# Shaping a minibinder for a DUF7673 family protein

A protein surface that mixes oily, polar and charged side chains poses a double problem. A binder must cover nonpolar patches closely while replacing the hydrogen bonds that any polar group loses when water is pushed aside. Here the target was a DUF7673 family protein from Comamonadaceae, and the binder had 66 residues. All structures and binding effects below came from computation rather than measurement.

Target sequence: MRPWHPTAEQLDALAKLWQLGQGDSSGEKAAAKLLLGLYNGRRFPFDLTDLRLLDEANLARALLVLEMDARPRQEVHELLGMIFQHPRGHFGDEFEWRAYELRLKGRTKKAFLPERARLCPVERV

Starting binder: SKEEVLEEIIKIFGSYNEKRKKELEEIFSKSKDAEEAVEKVIKIFSEKFGKAFLAELFKEILEKYQ

Modelled complex:
Amino acid sequence: MRPWHPTAEQLDALAKLWQLGQGDSSGEKAAAKLLLGLYNGRRFPFDLTDLRLLDEANLARALLVLEMDARPRQEVHELLGMIFQHPRGHFGDEFEWRAYELRLKGRTKKAFLPERARLCPVERV
Amino acid sequence: SKEEVLEEIIKIFGSYNEKRKKELEEIFSKSKDAEEAVEKVIKIFSEKFGKAFLAELFKEILEKYQ
């Protein structure tokens, strides 16, 4: 492992899992929940058996992202901000909004109310 | 080569933002080599992102495709 920064393959896997995680199927929600667990594991604990909901390609991406984030210098929401060129440099609001949509345990802040989620696609960030 | 470095950077940044892809292509075309192009890209991206992180990421790419 190259412990101090992610590889391009790891960053691509992260981006694809984020895009997958915007959907409503069980596998899509599993991708979202995985990333939320990496974003804040205390507020959003991840059930490891949800990895079984991912197809082979996305399981491979999940394993790459887990390796990437095991010794992070940058958080996943900061890396996504870099990849998608977010105006504020990170995806914190987008993660909080997704947690709200999924009704996950943990505090969802009022500032993340519904109309902001529709502004999170690749072009908006 | 300059072209190989460009392709790798586009894989990370250009696949998810077409406007950024075109900007990267323009920077590389106006630069004499990959090192000059990368210096320009780091300056532009470091306004919003960590300069040290970008430098290390692109250094690895430069070393891979010398």
């Amino acid at each position: 492992m190259r412990p101090w920064h992610p590889t391009a393959e790891q960053l691509d896997a992260l981006a694809k899992l984020w895009q997958l995680g915007q959907g409503d199927s069980s596998g899509e929600k599993a991708a979202a929940k995985l990333l939320l667990g990496l974003y804040n594991g205390r507020r959003f604990p991840f059930d490891l058996t949800d990895l079984r909901l991912l197809d082979e390609a996305n399981l491979a991406r999940a394993l790459l992202v887990l390796e990437m984030d095991a010794r992070p210098r940058q958080e996943v929401h900061e890396l996504l901000g870099m990849i998608f060129q977010h105006p504020r440099g990170h995806f914190g609001d987008e993660f909080e909004w997704r947690a709200y949509e999924l009704r996950l345990k943990g505090r969802t802040k009022k500032a993340f109310l519904p109309e902001r989620a529709r502004l999170c696609p690749v072009e908006r960030v | 080569s300059k072209e190989e470095v460009l392709e790798e950077i586009i894989k990370i940044f250009g696949s998810y933002n077409e406007k950024r892809k075109k900007e990267l292509e323009e920077i590389f075309s106006k630069s004499k080599d990959a090192e000059e192009a990368v210096e320009k890209v780091i300056k532009i991206f470091s306004e919003k992102f960590g300069k040290a992180f970008l430098a290390e990421l692109f250094k690895e790419i430069l070393e891979k495709y010398q």

The starting binder had no reliably predicted position on the target. Each candidate was made from the best design so far and compared with it.

## 1. Lysine in place of Ile12

Ile12, in the binder's first helix, had no dependable contacts. Upon the swap to lysine, the complex was predicted to form less readily. The added positive charge brought no settled pose, leaving the cause unclear.

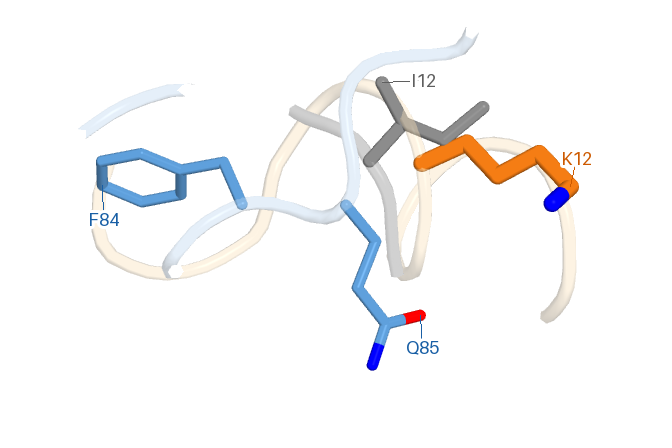
Lysine (orange) in place of Ile12 (gray, old binder overlaid on the new pose), with target Phe84 and Gln85 (blue). Throughout, dashed lines are the polar contacts of just the one model drawn; the text follows the consensus of the predictions, so the two can differ.

## 2. Aspartate in place of Glu8, isoleucine in place of Glu56

These glutamates, in binder helices 1 and 4, had no established partners. Shortening one and making the other nonpolar weakened predicted binding. The pose stayed uncertain, and neither swap could be blamed individually.

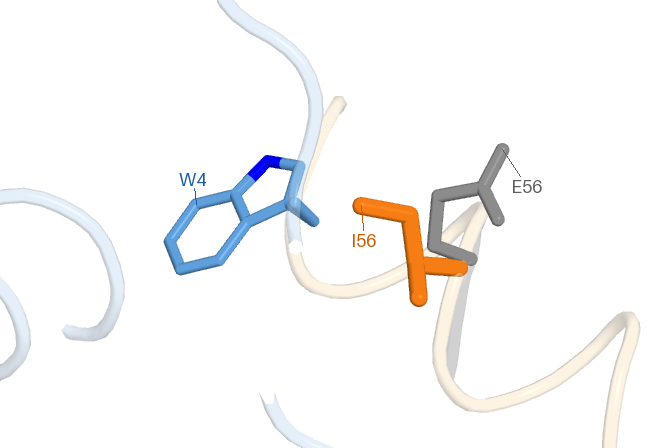
Isoleucine in place of Glu56, old binder overlaid, with target Trp4.

## 3. Phenylalanine in place of Leu54, glutamine in place of Glu56

Neither the binder's loop residue Leu54 nor nearby Glu56 had reliable contacts. With both swaps, the modelled interaction was essentially undisturbed. A larger oily side chain and one less charge still gave no clear pose, and the starting design stayed.

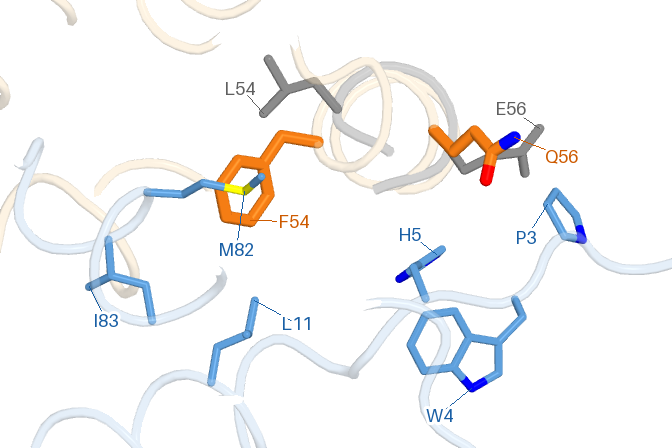
Phenylalanine at 54 and glutamine at 56, with target residues including Trp4, His5 and Met82.

## 4. Leucine in place of Asn17

Asn17 lay in the loop after the binder's first helix, without a known partner. Swapping in leucine left a weaker predicted binder. No trustworthy interface emerged to explain why.

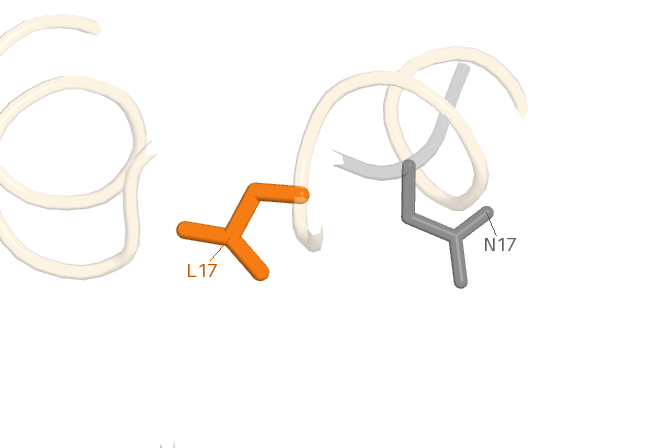
Leucine in place of Asn17, old binder overlaid, with no target residue near enough to draw.

## 5. Arginine in place of Lys48

Lys48, in binder helix 3, likewise had no assignable contacts. Upon the swap to arginine, the complex was expected to form less readily. The charge was preserved, and the still unresolved pose offered no explanation.

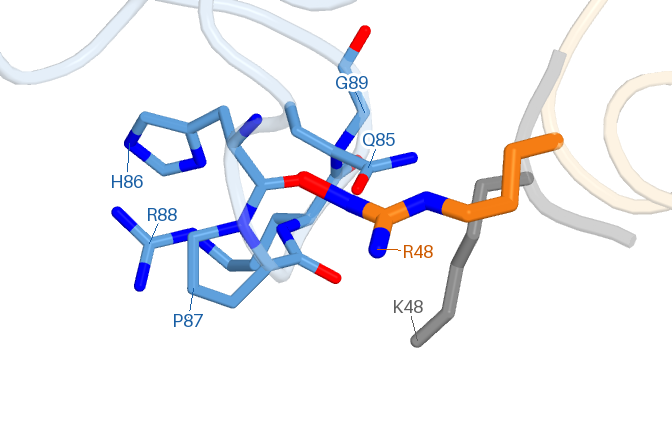
Arginine in place of Lys48, with target residues Gln85 through Gly89.

## 6. Proline in place of Leu54

Leu54 sat in the loop leading into binder helix 4, with no defined contact. Proline here strengthened predicted binding, and this candidate became the best design so far.

A credible pose appeared, with Pro54 resting against target Met82. Proline's ring restricts the backbone, so it may have steadied the loop while offering methionine a compact nonpolar surface.

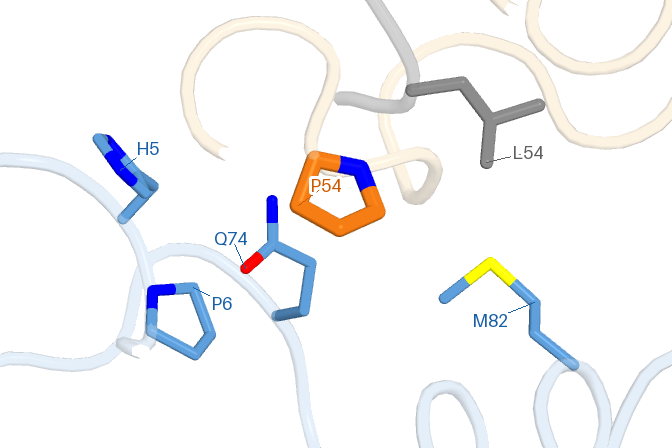
Proline in place of Leu54, with target His5, Pro6, Gln74 and Met82.

## 7. Leucine in place of Ile12

Binder Ile12 now lay against target Ala8. Due to the swap to leucine, the computed interaction was undermined, and the pose became uncertain again. These side chains differ only in branching, so this version of the interface was perhaps sensitive to small changes of shape.

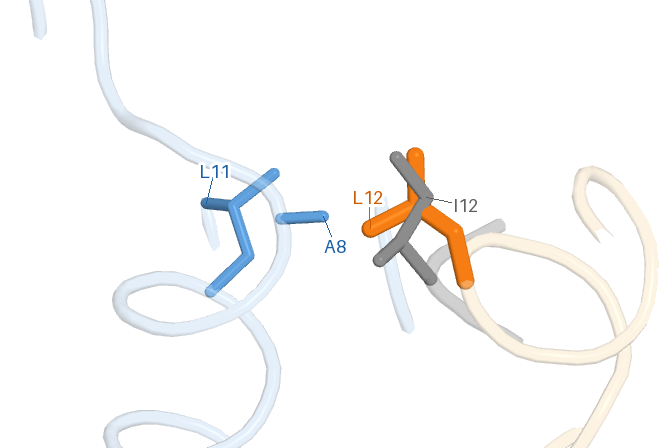
Leucine in place of Ile12, with target Ala8 and Leu11.

## 8. Asparagine in place of Glu23, alanine in place of Phe53

Glu23, in binder helix 2, made no lasting target contact, while the loop residue Phe53 pressed on target Met82. Swapping in asparagine and alanine left a stronger predicted binder, and both were carried forward.

Asn23 also lacked a steady partner, and Ala53 only grazed target Gln74 and Met82. Elsewhere, binder Phe13 gained packing on target Ile83, binder Phe49 reached target Gly89, and binder Ala52 formed a backbone hydrogen bond to target Gln74. Binder Asn17 let go of target Phe84 and Gln85, and binder Leu57 left target Ala8. Removing the bulky ring may have let neighbors settle differently, but neither swap was tested alone.

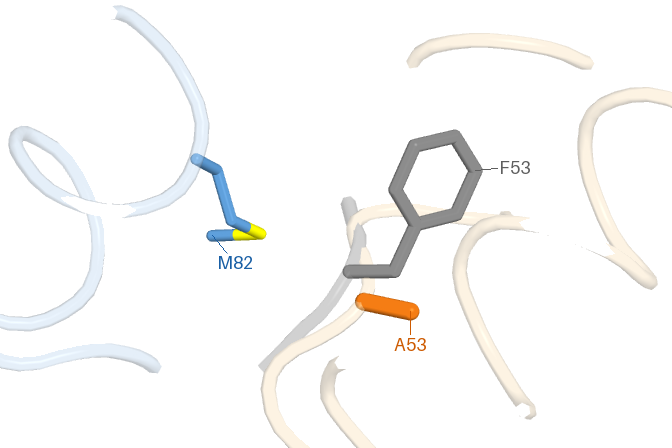
Alanine in place of Phe53, with target Met82.

## 9. Lysine in place of Ala52

Besides its backbone bond to target Gln74, the binder's loop residue Ala52 touched target Glu78. Upon the swap to lysine, the complex was predicted to form less readily.

Lys52 kept both contacts and added a salt bridge to Glu78, while binder Arg20 gained a hydrogen bond to the target's Ile83 backbone. These gains did not explain the result. Possibly the cost of restraining and partly dehydrating a lysine outweighed the charge pairing.

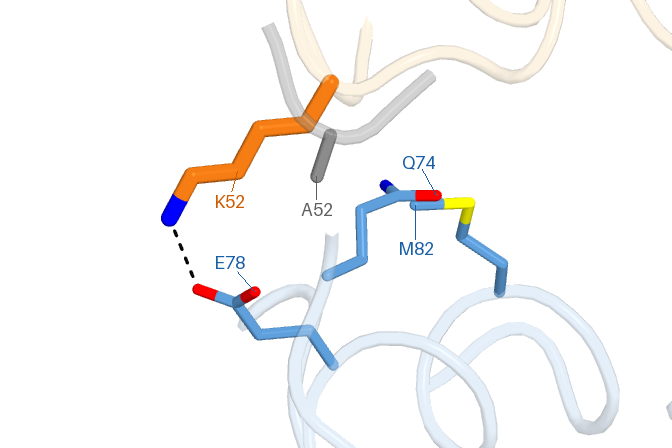
Lysine in place of Ala52, with target Gln74, Glu78 and Met82.

## 10. Alanine in place of Arg20

Arg20, in binder helix 2, hydrogen-bonded to the target's Met82 backbone and to Gln85, against which it also packed. Alanine here left predicted binding about as it was, and arginine was retained.

Ala20 lost both bonds but still touched Gln85. Binder Asn17 and Lys48 picked up packing and a hydrogen bond, respectively, with that same glutamine, which may have compensated.

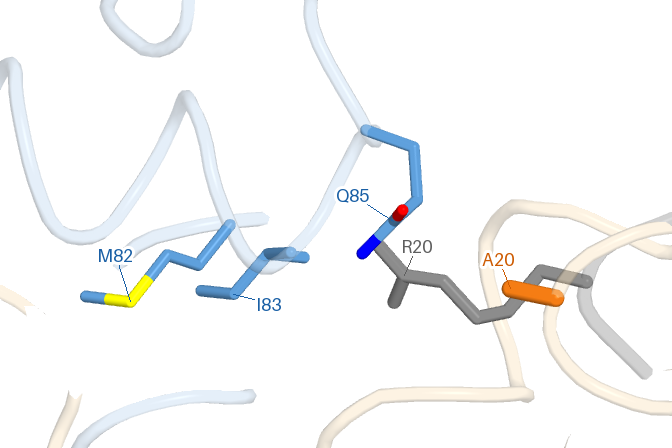
Alanine in place of Arg20, with target Met82, Ile83 and Gln85.

## 11. Leucine in place of Ile12

In the binder now carrying Asn23 and Ala53, Ile12 touched target Ala8 and Leu11. Due to the swap to leucine, the modelled interaction was greatly reinforced, giving a new best design so far.

Leu12 kept both partners and reached target Thr7. Binder Phe13, Tyr16 and Leu57 gained packing on target Leu11, Asp12 and Pro6, respectively, although Tyr16 left target Gln19. Leucine branches farther from the backbone than isoleucine, which may have seated the helix more snugly. The same swap had lowered predicted binding in candidate 7, so its value evidently depended on the changes made in between.

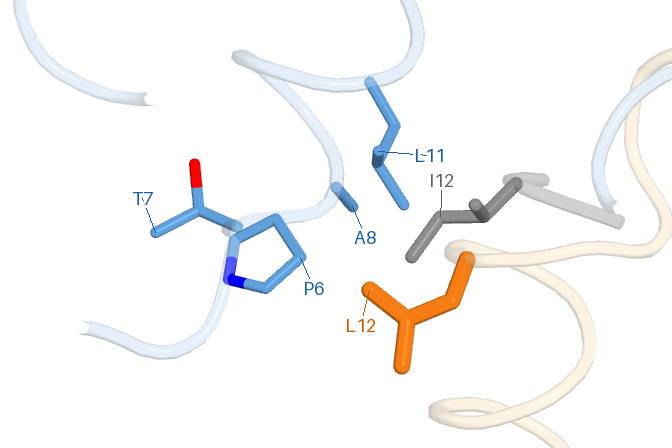
Leucine in place of Ile12, with target Pro6, Thr7, Ala8 and Leu11.

## 12. Glutamate in place of Phe49

Phe49, in binder helix 3, covered target Gly81, Met82 and Gly89. Swapping in glutamate left a far weaker predicted binder, with no dependable pose. Glycines expose backbone on which a flat ring can lie, and a water-loving carboxylate probably suited neither that surface nor the methionine.

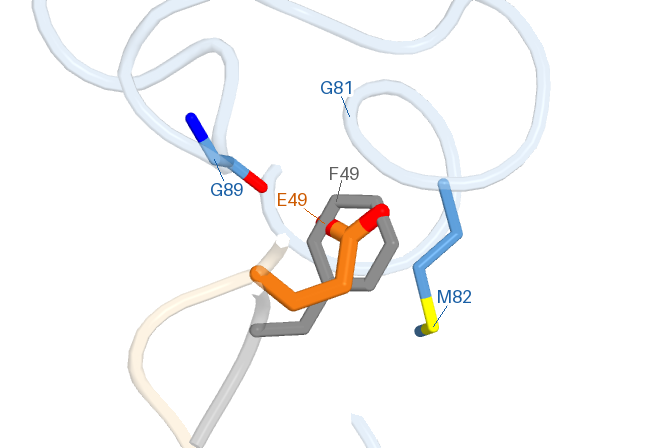
Glutamate in place of Phe49, overlaid on the earlier pose, with target Gly81, Met82 and Gly89.

## 13. Valine in place of Leu57

Leu57, in binder helix 4, rested on target His5 and Pro6. Upon the swap to valine, the complex was expected to form much less readily.

Val57 touched only His5, and a new hydrogen bond from binder Asn17 to target Gln85 did not make up the difference. Valine was probably too short to reach Pro6, and it also favors helices less than leucine does.

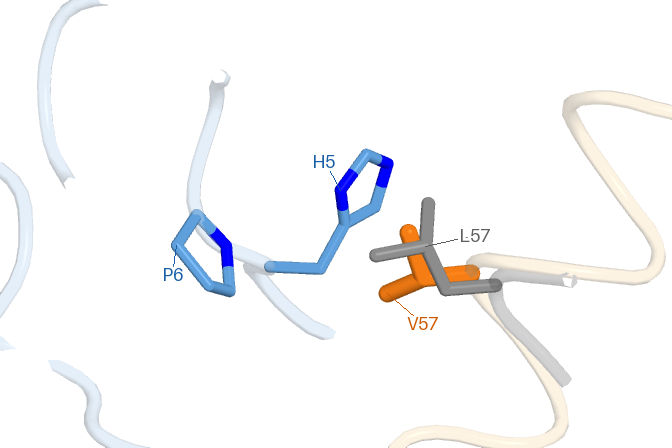
Valine in place of Leu57, with target His5 and Pro6.

## 14. Tryptophan in place of Tyr16

The binder's loop residue Tyr16 hydrogen-bonded to target Asp12 and Lys16 and packed on target Asp12, Ala15, Ile83 and Phe84. Tryptophan here sharply weakened predicted binding.

The pose shifted, and Trp16 lay against target Trp18, Gln19, Gln22 and Phe84 without either hydrogen bond. Binder Leu12 lost target Thr7, and binder Leu57 lost target Pro6. The larger ring apparently could not reproduce tyrosine's fit or its polar contacts.

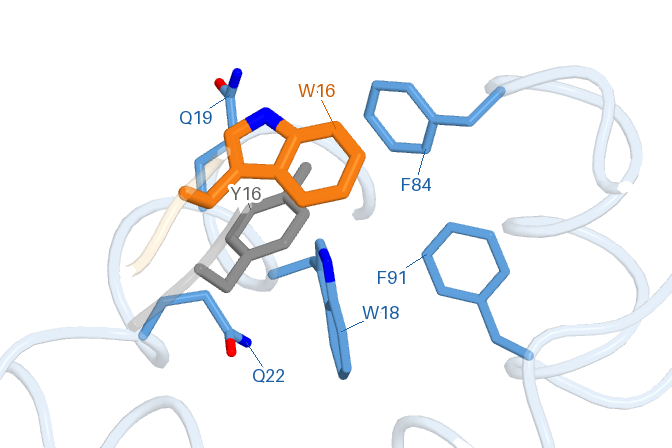
Tryptophan in place of Tyr16, old binder overlaid, with target Trp18, Gln19, Gln22, Phe84 and Phe91.

## 15. Valine in place of Ile27, glutamine in place of Leu57

Ile27, in binder helix 2, had no persistent target contact, whereas Leu57 met target His5 and Pro6. Due to the two swaps, the computed interaction was severely undermined, and the pose became unreliable. Lost nonpolar contact at 57 or altered packing within the binder at 27 could have contributed, and this pairing could not separate them.

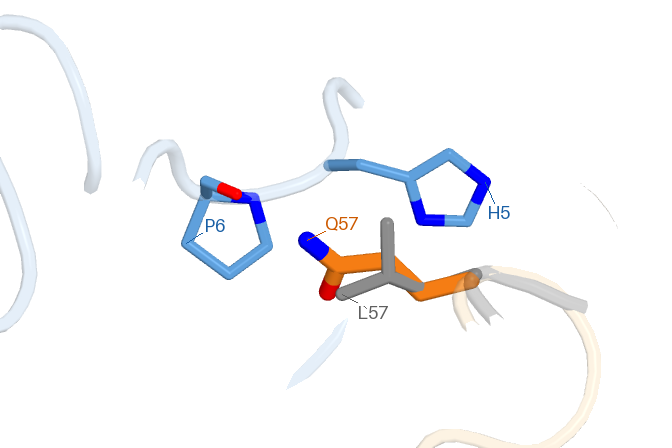
Glutamine in place of Leu57, overlaid on the earlier pose, with target His5 and Pro6.

## 16. Phenylalanine in place of Tyr16

Binder Tyr16 combined ring packing with hydrogen bonds to target Asp12 and Lys16. Swapping in phenylalanine, which lacks only the hydroxyl, left a much weaker predicted binder.

Phe16 still touched target Ala15, Ile83 and Phe84, but both bonds vanished and the pose moved. The hydroxyl therefore seemed to hold the ring in register with the target's charged pair.

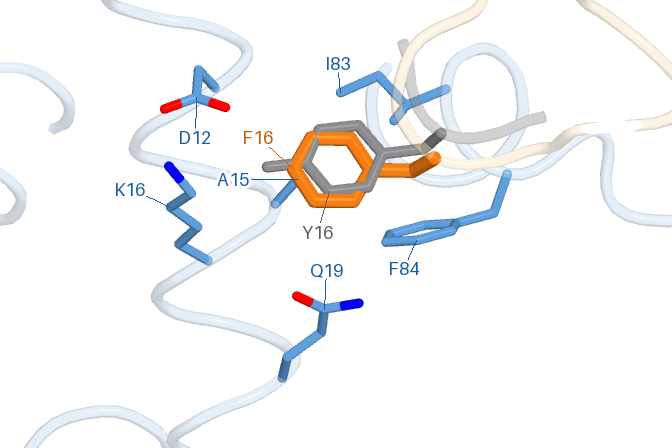
Phenylalanine in place of Tyr16, with target residues including Asp12, Lys16, Ile83 and Phe84.

## 17. Glutamine in place of Leu57

Here binder Leu57, the partner of target His5 and Pro6, was changed alone. Upon the swap to glutamine, the complex was predicted to form far less readily, and no clear pose remained.

Glutamine alone thus sufficed for a loss like that of candidate 15. Together with the valine result, this suggested that the position needed both reach and nonpolar character.

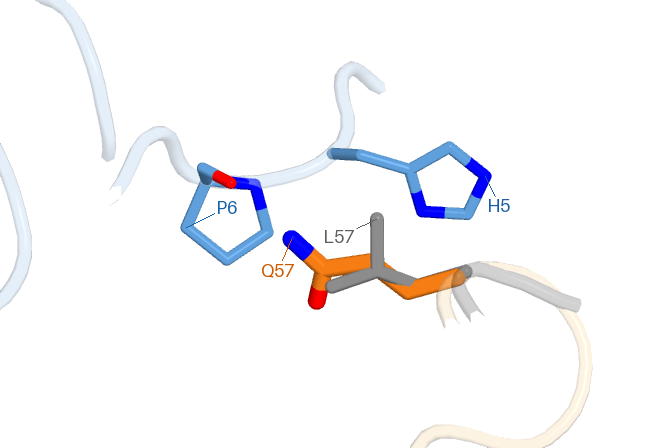
Glutamine alone in place of Leu57, overlaid on the earlier pose, with target His5 and Pro6.

## 18. Leucine in place of Tyr16

Binder Tyr16 spanned the target's charged Asp12 and Lys16 and its nonpolar Ala15, Ile83 and Phe84. Leucine here greatly weakened predicted binding and left the pose unresolved. With neither ring nor hydroxyl, it presumably could not serve both parts of that surface.

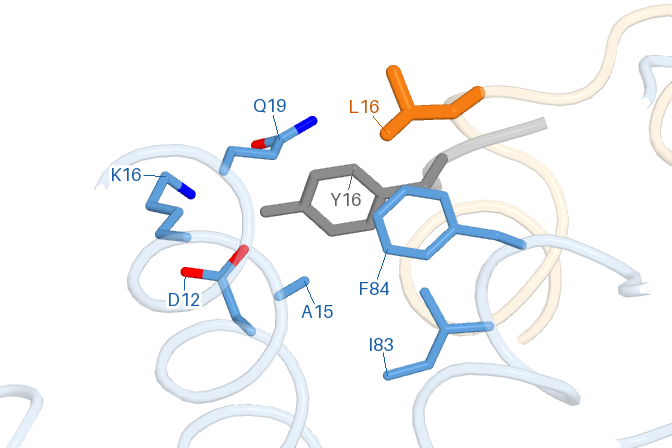
Leucine in place of Tyr16, with target residues including Asp12, Ala15, Lys16 and Phe84.

## What this target wants from a binder

The best design overall was candidate 11, which carried Leu12, Asn23, Ala53 and Pro54. It had a confidently modelled interface and far stronger predicted binding than the start.

Final binder: SKEEVLEEIIKLFGSYNEKRKKNLEEIFSKSKDAEEAVEKVIKIFSEKFGKAAPAELFKEILEKYQ

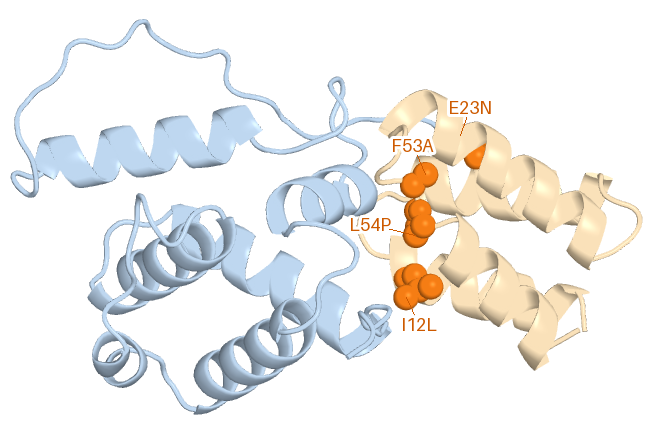
The final complex, with the target pale blue, the binder pale orange and the changed side chains as orange spheres.

The predictions favored a nonpolar center, with binder Phe13, Phe45, Phe49 and Pro54 gathered around target Met82. On the flanks they favored leucine at 57 against target His5 and Pro6, and leucine at 12 against target Thr7, Ala8 and Leu11, the latter only once Asn23 and Ala53 were present. Position 16 called for tyrosine, with a ring for packing and a hydroxyl for target Asp12 and Lys16.

Polar contacts completed the interface. Binder Arg20 and Lys48 bonded to the target backbone at Met82 and His86, and binder Ala52, Glu56 and Glu60 paired with target Gln74, Arg73 and His5, respectively. Their individual worth was less certain, and Arg20 appeared dispensable.

The predictions argued against a negative charge at 49, a shorter or polar side chain at 57, and every replacement tried for Tyr16. They also favored alanine over lysine at 52, even though lysine offered a salt bridge.